# Mutations in a minibinder designed against a NifU N-terminal domain

The target is a NIF system FeS cluster assembly NifU N-terminal domain-containing protein from the Nitrospinae/Tectomicrobia group.

Target sequence: MTPAFVDAHHYSETVLGHIAEPHNVGAIERPDAVGRGTNPSCGDEVTLYLRFEGERVAEAKMEILGCGAITASMSALTDMAGGKTAEELMAITPEQIAEHLGGLPRHKRHCAQLAQRVLRDALKDRA

Starting binder sequence: SRIAREYRRARERAPNQLPAIFAAFYREVMKLPSRRERLSILQEMADLFDEGFRRARAEARRQ

Predicted starting complex, target first:
Amino acid sequence: MTPAFVDAHHYSETVLGHIAEPHNVGAIERPDAVGRGTNPSCGDEVTLYLRFEGERVAEAKMEILGCGAITASMSALTDMAGGKTAEELMAITPEQIAEHLGGLPRHKRHCAQLAQRVLRDALKDRA
Amino acid sequence: SRIAREYRRARERAPNQLPAIFAAFYREVMKLPSRRERLSILQEMADLFDEGFRRARAEARRQ
């Protein structure tokens, strides 16, 4: 079993790597979908850009101002998005994002949830 | 740890470059031979990253 949310206080090695070198940072010039979200208590601000070729994601990029957990969550989400249809993207859960990261501390669950909400916001007019 | 203290000082000198500063120190830490030591230092750095971000955002919102 790969626990998504753990009572650990510490970030996984995977999370730490994403904080240092987040994937797919930037905007897409002509995106097919844009999603946005914030977390007022932490001050996180997130934008997700998607471009599709046919029914599948060809490019996913993001811009972020936030803590390490949301940075890692969005970095992982952009990796996970490649090659997926809108329906497949809508099925991505906060648990799956956390599992991709090797687990997240339970008190950071809201970061994986924000990443999911941003993804759903991007897809509100497509799926 | 000494690297975590240096990280804190670097952030104070260039508060608008937090991701780049984290990345630079990450690279230095990853040169250390002990996995246990690397993870310990990186975790201290991550805690400081998160705390610094939250404090800066809270201060900005009060203005």
């Amino acid at each position: 079993m790969t626990p998504a949310f753990v009572d650990a206080h510490h970030y996984s090695e995977t999370v730490l790597g994403h904080i240092a070198e987040p994937h797919n940072v930037g905007a897409i010039e002509r995106p097919d979908a844009v999603g946005r979200g914030t977390n007022p208590s932490c001050g996180d601000e997130v934008t997700l850009y998607l471009r599709f070729e046919g029914e599948r994601v060809a490019e996913a990029k993001m811009e972020i101002l936030g803590c390490g957990a949301i940075t890692a969550s969005m970095s992982a989400l952009t990796d996970m998005a490649g090659g997926k249809t809108a329906e497949e993207l809508m099925a991505i859960t906060p648990e799956q994002i956390a599992e991709h990261l090797g687990g997240l501390p339970r008190h950071k669950r809201h970061c994986a949830q924000l990443a999911q909400r941003v993804l759903r916001d991007a897809l509100k007019d497509r799926a | 740890s000494r690297i975590a203290r240096e990280y804190r000082r670097a952030r104070e000198r260039a508060p608008n470059q937090l991701p780049a500063i984290f990345a630079a120190f990450y690279r230095e830490v990853m040169k250390l031979p002990s996995r246990r030591e690397r993870l310990s230092i990186l975790q201290e750095m991550a805690d400081l990253f998160d705390e610094g971000f939250r404090r800066a955002r809270a201060e900005a919102r009060r203005q």

All structures and changes in binding described here are computed, and none has been confirmed by measurement.

## Helix 3 and the target's strands

Candidate 1 carries F53H and R57I in binder helix 3, with no predicted gain or loss in binding. F53 lies against target G43, D44 and L65–C67; histidine keeps the L65–C67 contacts and hydrogen-bonds to D44. I57 still touches target G43 but gives up arginine's backbone hydrogen bond there, its contact with L65 and its salt bridge to E45. The new polar contact may offset these losses. The starting sequence remains the working design.

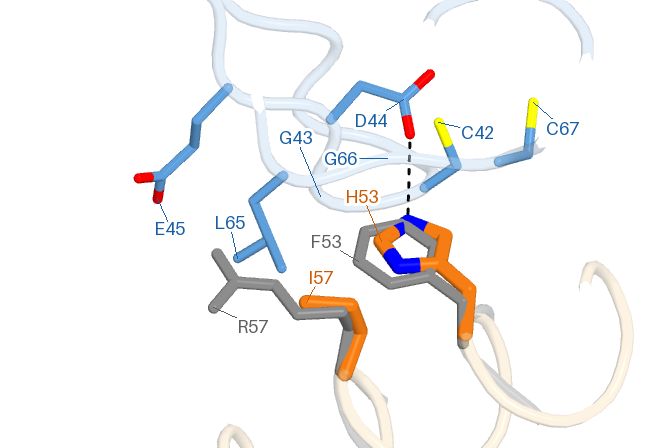
F53H and R57I near target G43–E45 and L65–C67, with old side chains in gray, new ones in orange and target residues in blue. Here and below, any dashes link polar atoms that lie close in one sampled model; the text goes by what most predictions agree on, which may be fewer bonds.

## The middle of helix 3 and positions away from the target

For candidate 2, with Q43N, F49Y and G52A, the model expects binding to hold. The shorter amide of N43 still meets target H10 and Y11 and hydrogen-bonds to the Y11 backbone. Y49 covers target C67 and G68 as phenylalanine does, and position 52 has no lasting target contact in either form. Binder A23 gains a contact with target A20, but the interface is otherwise much the same, and the mutations are not retained.

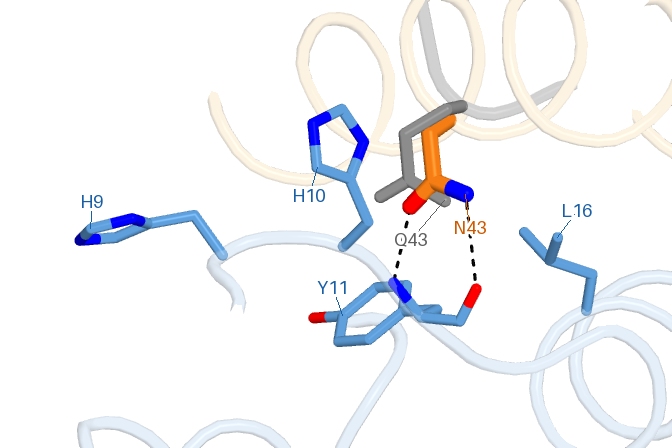
Q43N beside target H9, H10, Y11 and L16.

There is reason to expect that candidate 3, with A4V in helix 1 and E44Q in helix 3, binds more strongly. Neither position holds a steady contact with the target before or after, so the contacts do not explain the gain. An indirect effect through the binder's fold or charge is possible. Both mutations enter the working design.

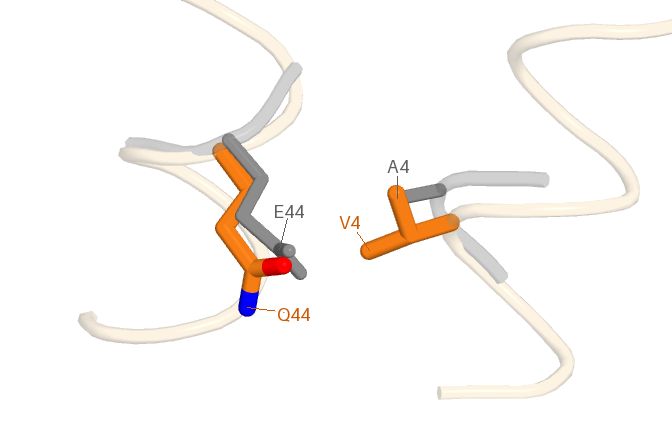
A4V and E44Q, with no target residue near enough to be drawn.

Relative to this working design, Q43N and F49Y in candidate 4 strengthen the predicted interaction. N43 keeps the contact with target H10 and the backbone hydrogen bond to Y11, and now also rests against Y11. Y49 touches target I19, C67 and G68, as F49 does in this background. Elsewhere, binder R27 gains a salt bridge to target E21, while binder D50 stops packing against Y11. Candidate 2 differs both in background and in carrying G52A, so the reason the pair fares better here is unresolved. Both mutations are carried forward.

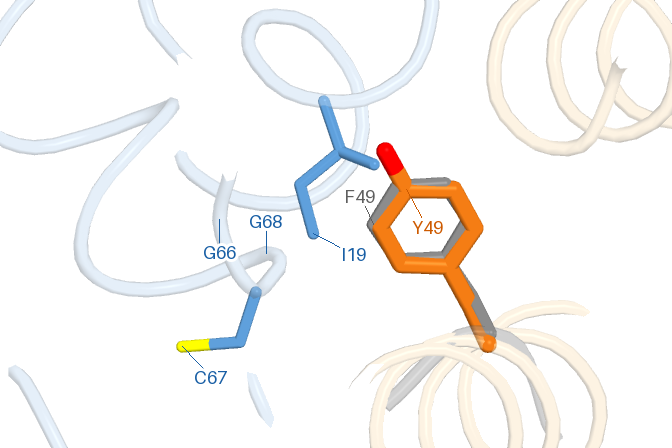
F49Y beside target I19 and G66–G68.

## Helix 2 and the target helix

In the presence of F22L and A23W, predicted binding of candidate 5 appears greatly diminished. In the working design, F22 lies against target I19 and A20, and A23 also meets A20. The variant yields no reliable model of the complex, so its contacts are unknown. Tryptophan may be too large for so close an approach, and leucine may cover less of the hydrophobic patch. The pair is discarded.

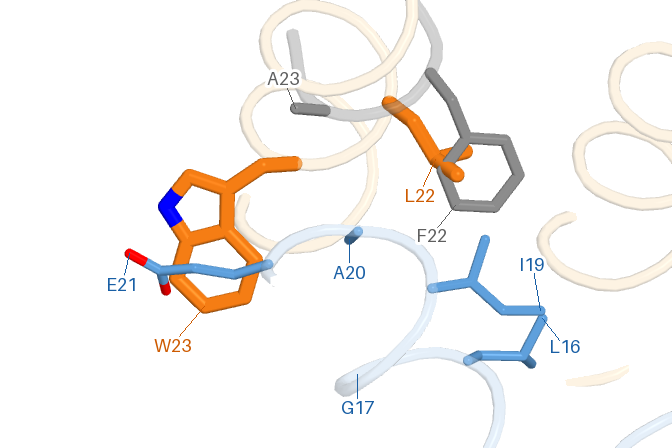
F22L and A23W near target L16, G17 and I19–E21.

## Helix 3 along the target's loops and strands

In candidate 6, the predicted consequence of D50Y, F53L and R57G is much weaker binding. D50 hydrogen-bonds to target Y11 and the G68 backbone, touches C67 and forms a salt bridge with K108. Tyrosine hydrogen-bonds to Y11 and K108 but loses the charge pairing and the links to C67 and G68. L53 and G57 make no steady target contact, and binder Y49 loses target C67 and G68. This end of the interface appears largely released, and the mutations are rejected.

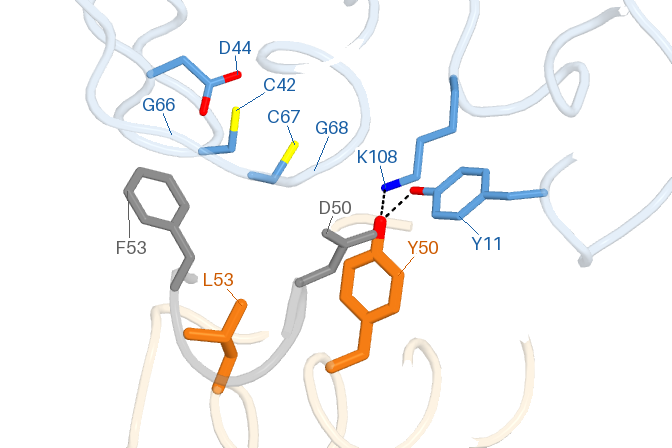
D50Y and F53L near target Y11, C42, D44, G66–G68 and K108.

The N43K, A46I and R61T variant, candidate 7, is predicted to bind far worse and is dropped. N43 and A46 normally sit against target Y11, whereas R61 only grazes the target's P40–G43 segment. No dependable placement emerges for the variant. A long lysine and a branched isoleucine could crowd Y11, but neither is tested alone.

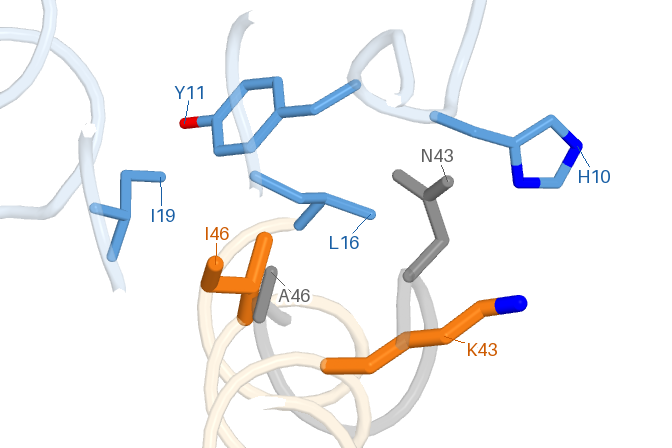
N43K and A46I near target H10, Y11, L16 and I19.

## Helices 2 and 3 around target L16 and A20

For A23N and L42Y in candidate 8, the model expects binding to fall sharply. N23 replaces alanine's nonpolar contact with target A20 by a hydrogen bond to its backbone. Y42 still meets target L16, as leucine does, but binder N43 no longer packs against target Y11. Larger, more polar side chains may fit this hydrophobic surface poorly despite the added hydrogen bond. Neither is kept.

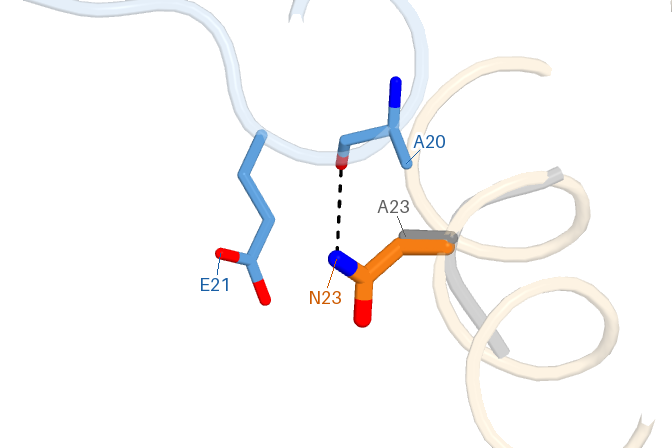
A23N beside target A20 and E21.

## The charged residues of helix 3

There is reason to expect that D50A and R57Y make candidate 9 bind much more weakly. Alanine loses all of the aspartate's contacts with target Y11, C67, G68 and K108. Y57 lies against target C42 and G43, without arginine's backbone hydrogen bond or E45 salt bridge. A new salt bridge from binder R38 to target E13 evidently does not compensate. Since candidate 1 tolerates the loss of R57, D50A is the likelier cause, though it is not isolated. The working design stands.

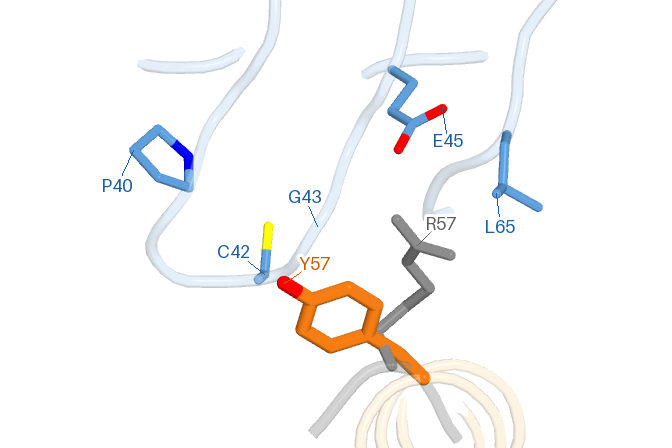
R57Y near target P40, C42, G43, E45 and L65.

## The target helix and the preceding loop

Relative to the working design, Y26L and L39I in candidate 10 greatly weaken the predicted interaction. Y26 spans target L16, G17 and A20, and L39 rests on target E13. The variant's position on the target is too uncertain to assign contacts. Leucine may be a poor substitute for a flat ring over glycine, and β-branched isoleucine is less favorable in a helix. Both are set aside.

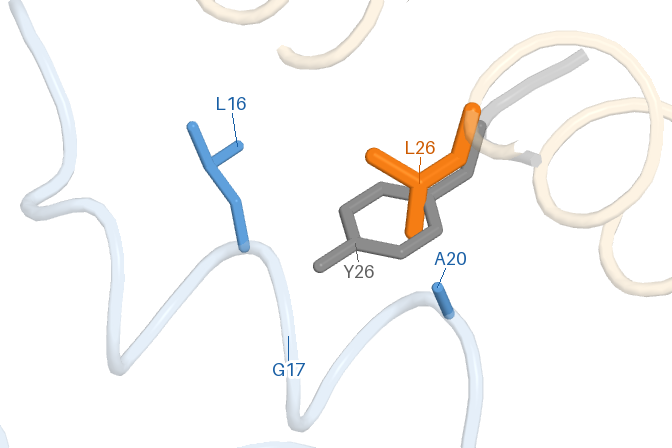
Y26L near target L16, G17 and A20.

With L42M and N43G, candidate 11 appears in the model to have diminished binding. M42 preserves the contact with target L16. Glycine at binder position 43 loses target H10 and Y11, including the backbone hydrogen bond, and binder R57 stops packing against the target's own G43. Removal of the amide, along with glycine's tendency to loosen a helix, plausibly accounts for the decline. The pair is not adopted.

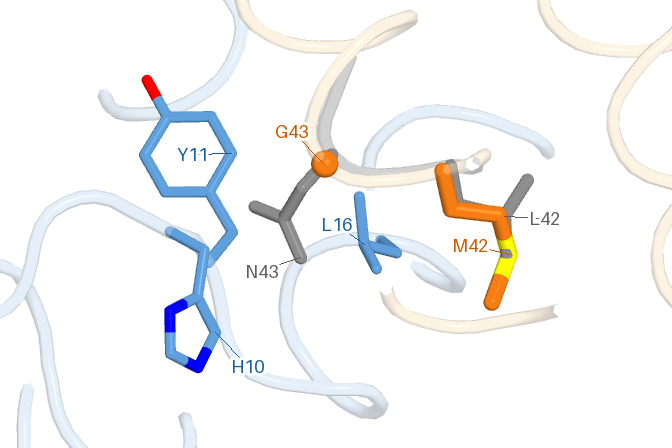
N43G and L42M near target H10, Y11 and L16.

## The aromatic contacts and their neighbors

The computed consequence of Y26F and F53S in candidate 12 is weakened binding. F26 retains target L16, G17 and A20, so these contacts do not need the hydroxyl. S53 only brushes target G66 and C67, leaving G43, D44 and L65 without the ring that covered them, and binder Y49 loses C67. The small serine is the more likely cause. The working design is unchanged.

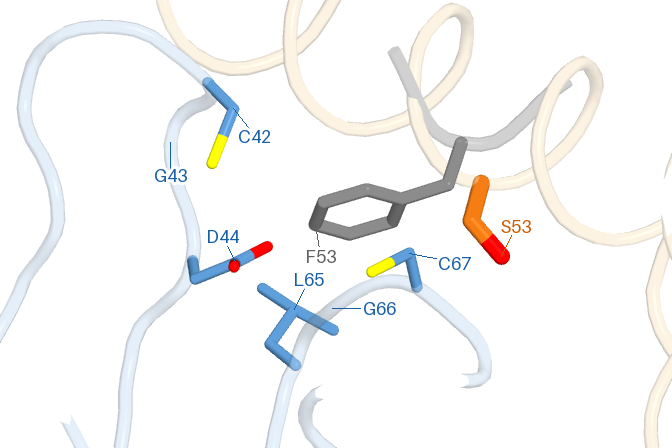
F53S near target C42–D44 and L65–C67.

Candidate 13, the L42F, Y49L and F53L variant, is expected to bind far worse and is rejected. F42 keeps the contact with target L16. L49, however, scarcely reaches target I19 and loses C67 and G68, while L53 retains only C67. Hydrophobicity alone seems insufficient here, probably because leucine lacks the reach and flat face of a ring.

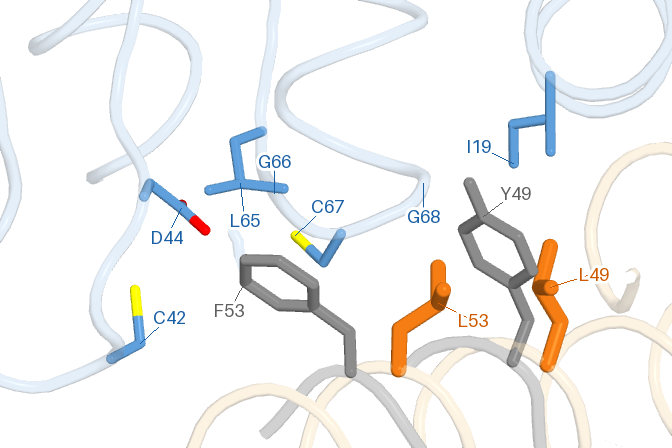
F53L and Y49L near target I19, C42, D44 and L65–G68.

For N43H and Y49E in candidate 14, the model expects a large fall in binding. H43 keeps the hydrogen bond to the target Y11 backbone and adds one to H10, though it no longer packs against Y11. E49 loses tyrosine's contacts with target I19, C67 and G68, and binder D50 also loses C67. A carboxylate is probably ill suited to this uncharged patch. Neither mutation is retained.

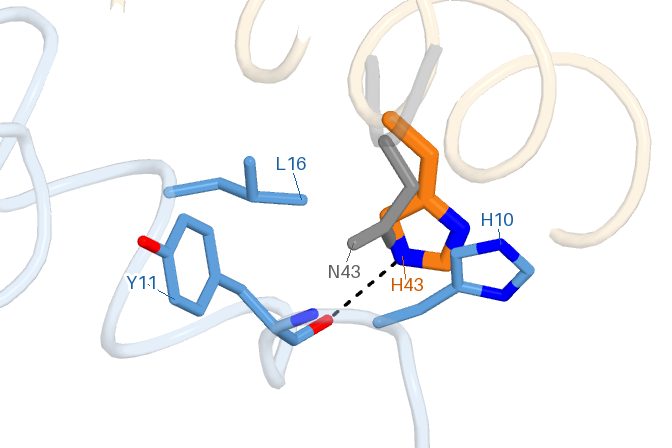
N43H beside target H10, Y11 and L16.

## Both ends of helix 3

There is reason to expect that L39V, Y49F and R57Y make candidate 15 a weaker binder. V39 still touches target E13, and F49 keeps target C67 and G68 but not I19. Y57 shifts toward target P40–G43, trading the E45 salt bridge and G43 hydrogen bond for a hydrogen bond to the P40 backbone. The loss cannot be assigned to one mutation, and all three are dropped.

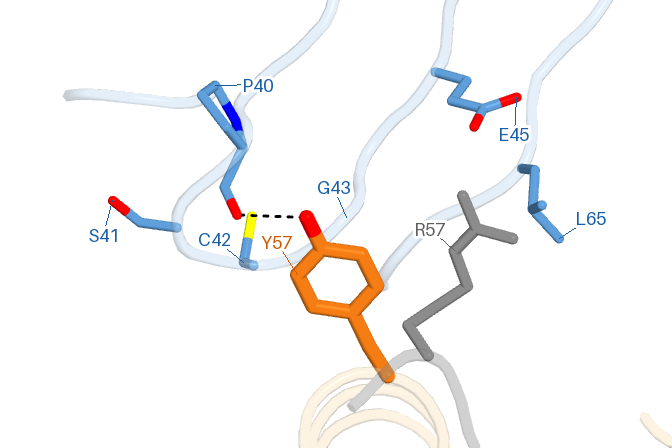
R57Y near target P40–G43, E45 and L65.

Relative to the working design, Y7F, L39M and A58E in candidate 16 strengthen the predicted interaction. Leucine at 39 meets only target E13, whereas the longer, flexible methionine reaches S12, E13 and L16. Positions 7 and 58 have no steady target contact before or after. The salt bridge from binder R27 to target E21 disappears, as does binder D50's contact with target C67, but so does the like-charge proximity of binder R54 to target K108. Broader packing by M39 is a plausible contributor, although it is not isolated. All three mutations are kept.

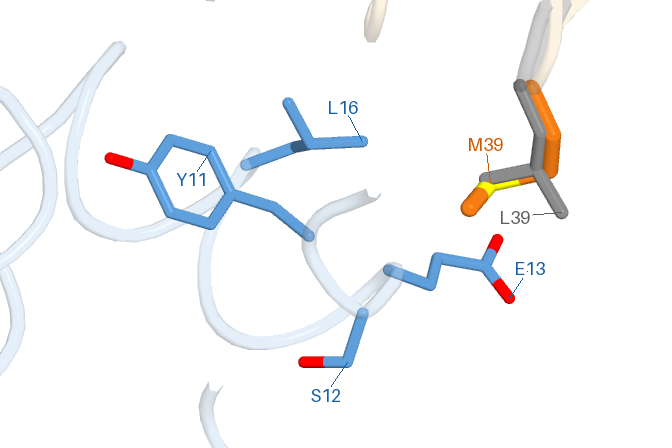
L39M beside target Y11, S12, E13 and L16.

## The complete interface

Candidate 16 is the best design overall, with a confidently modelled interface and predicted binding far stronger than at the start. It carries A4V, Y7F, L39M, Q43N, E44Q, F49Y and A58E.

Final binder sequence: SRIVREFRRARERAPNQLPAIFAAFYREVMKLPSRRERMSILNQMADLYDEGFRRAREEARRQ

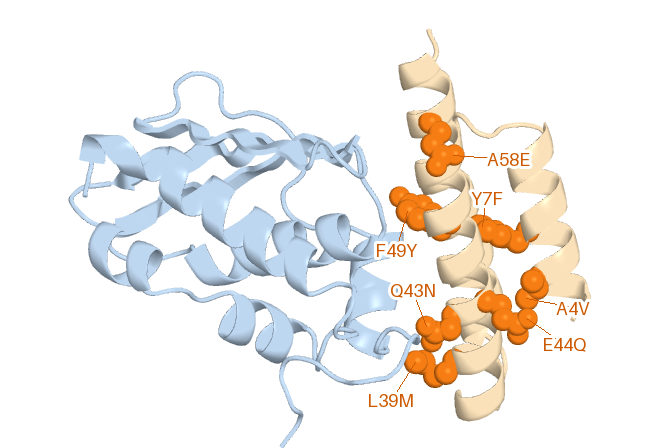
The final complex, with the target in pale blue, the binder in pale orange and side chains that differ from the start as orange spheres.

Every candidate combines mutations, so preferences at single positions are inferences. Against the target helix, the predictions favor rings at binder positions 22 and 26 with a small alanine at 23, together covering target L16, G17, I19 and A20. They favor leucine at 42 against target L16, methionine at 39 across S12, E13 and L16, and R35 paired with E13. At the target's H10–Y11 loop, they favor alanine at 46 and an amide at 43 that can hydrogen-bond to the backbone.

Around target C67, the predictions favor an aromatic residue at 49, an aspartate at 50 linking target Y11, G68 and K108, and a ring at 53 over L65–C67. R57 usefully pairs with target E45, although H53 with I57 is tolerated. The changes to avoid, judging by the combinations that fare worse, are loss of the rings at 22, 26, 49 or 53, replacement of D50, added bulk at 23 or 46, aromatics at 42, tyrosine at 57, β-branched residues at 39, and glycine, lysine or histidine at 43.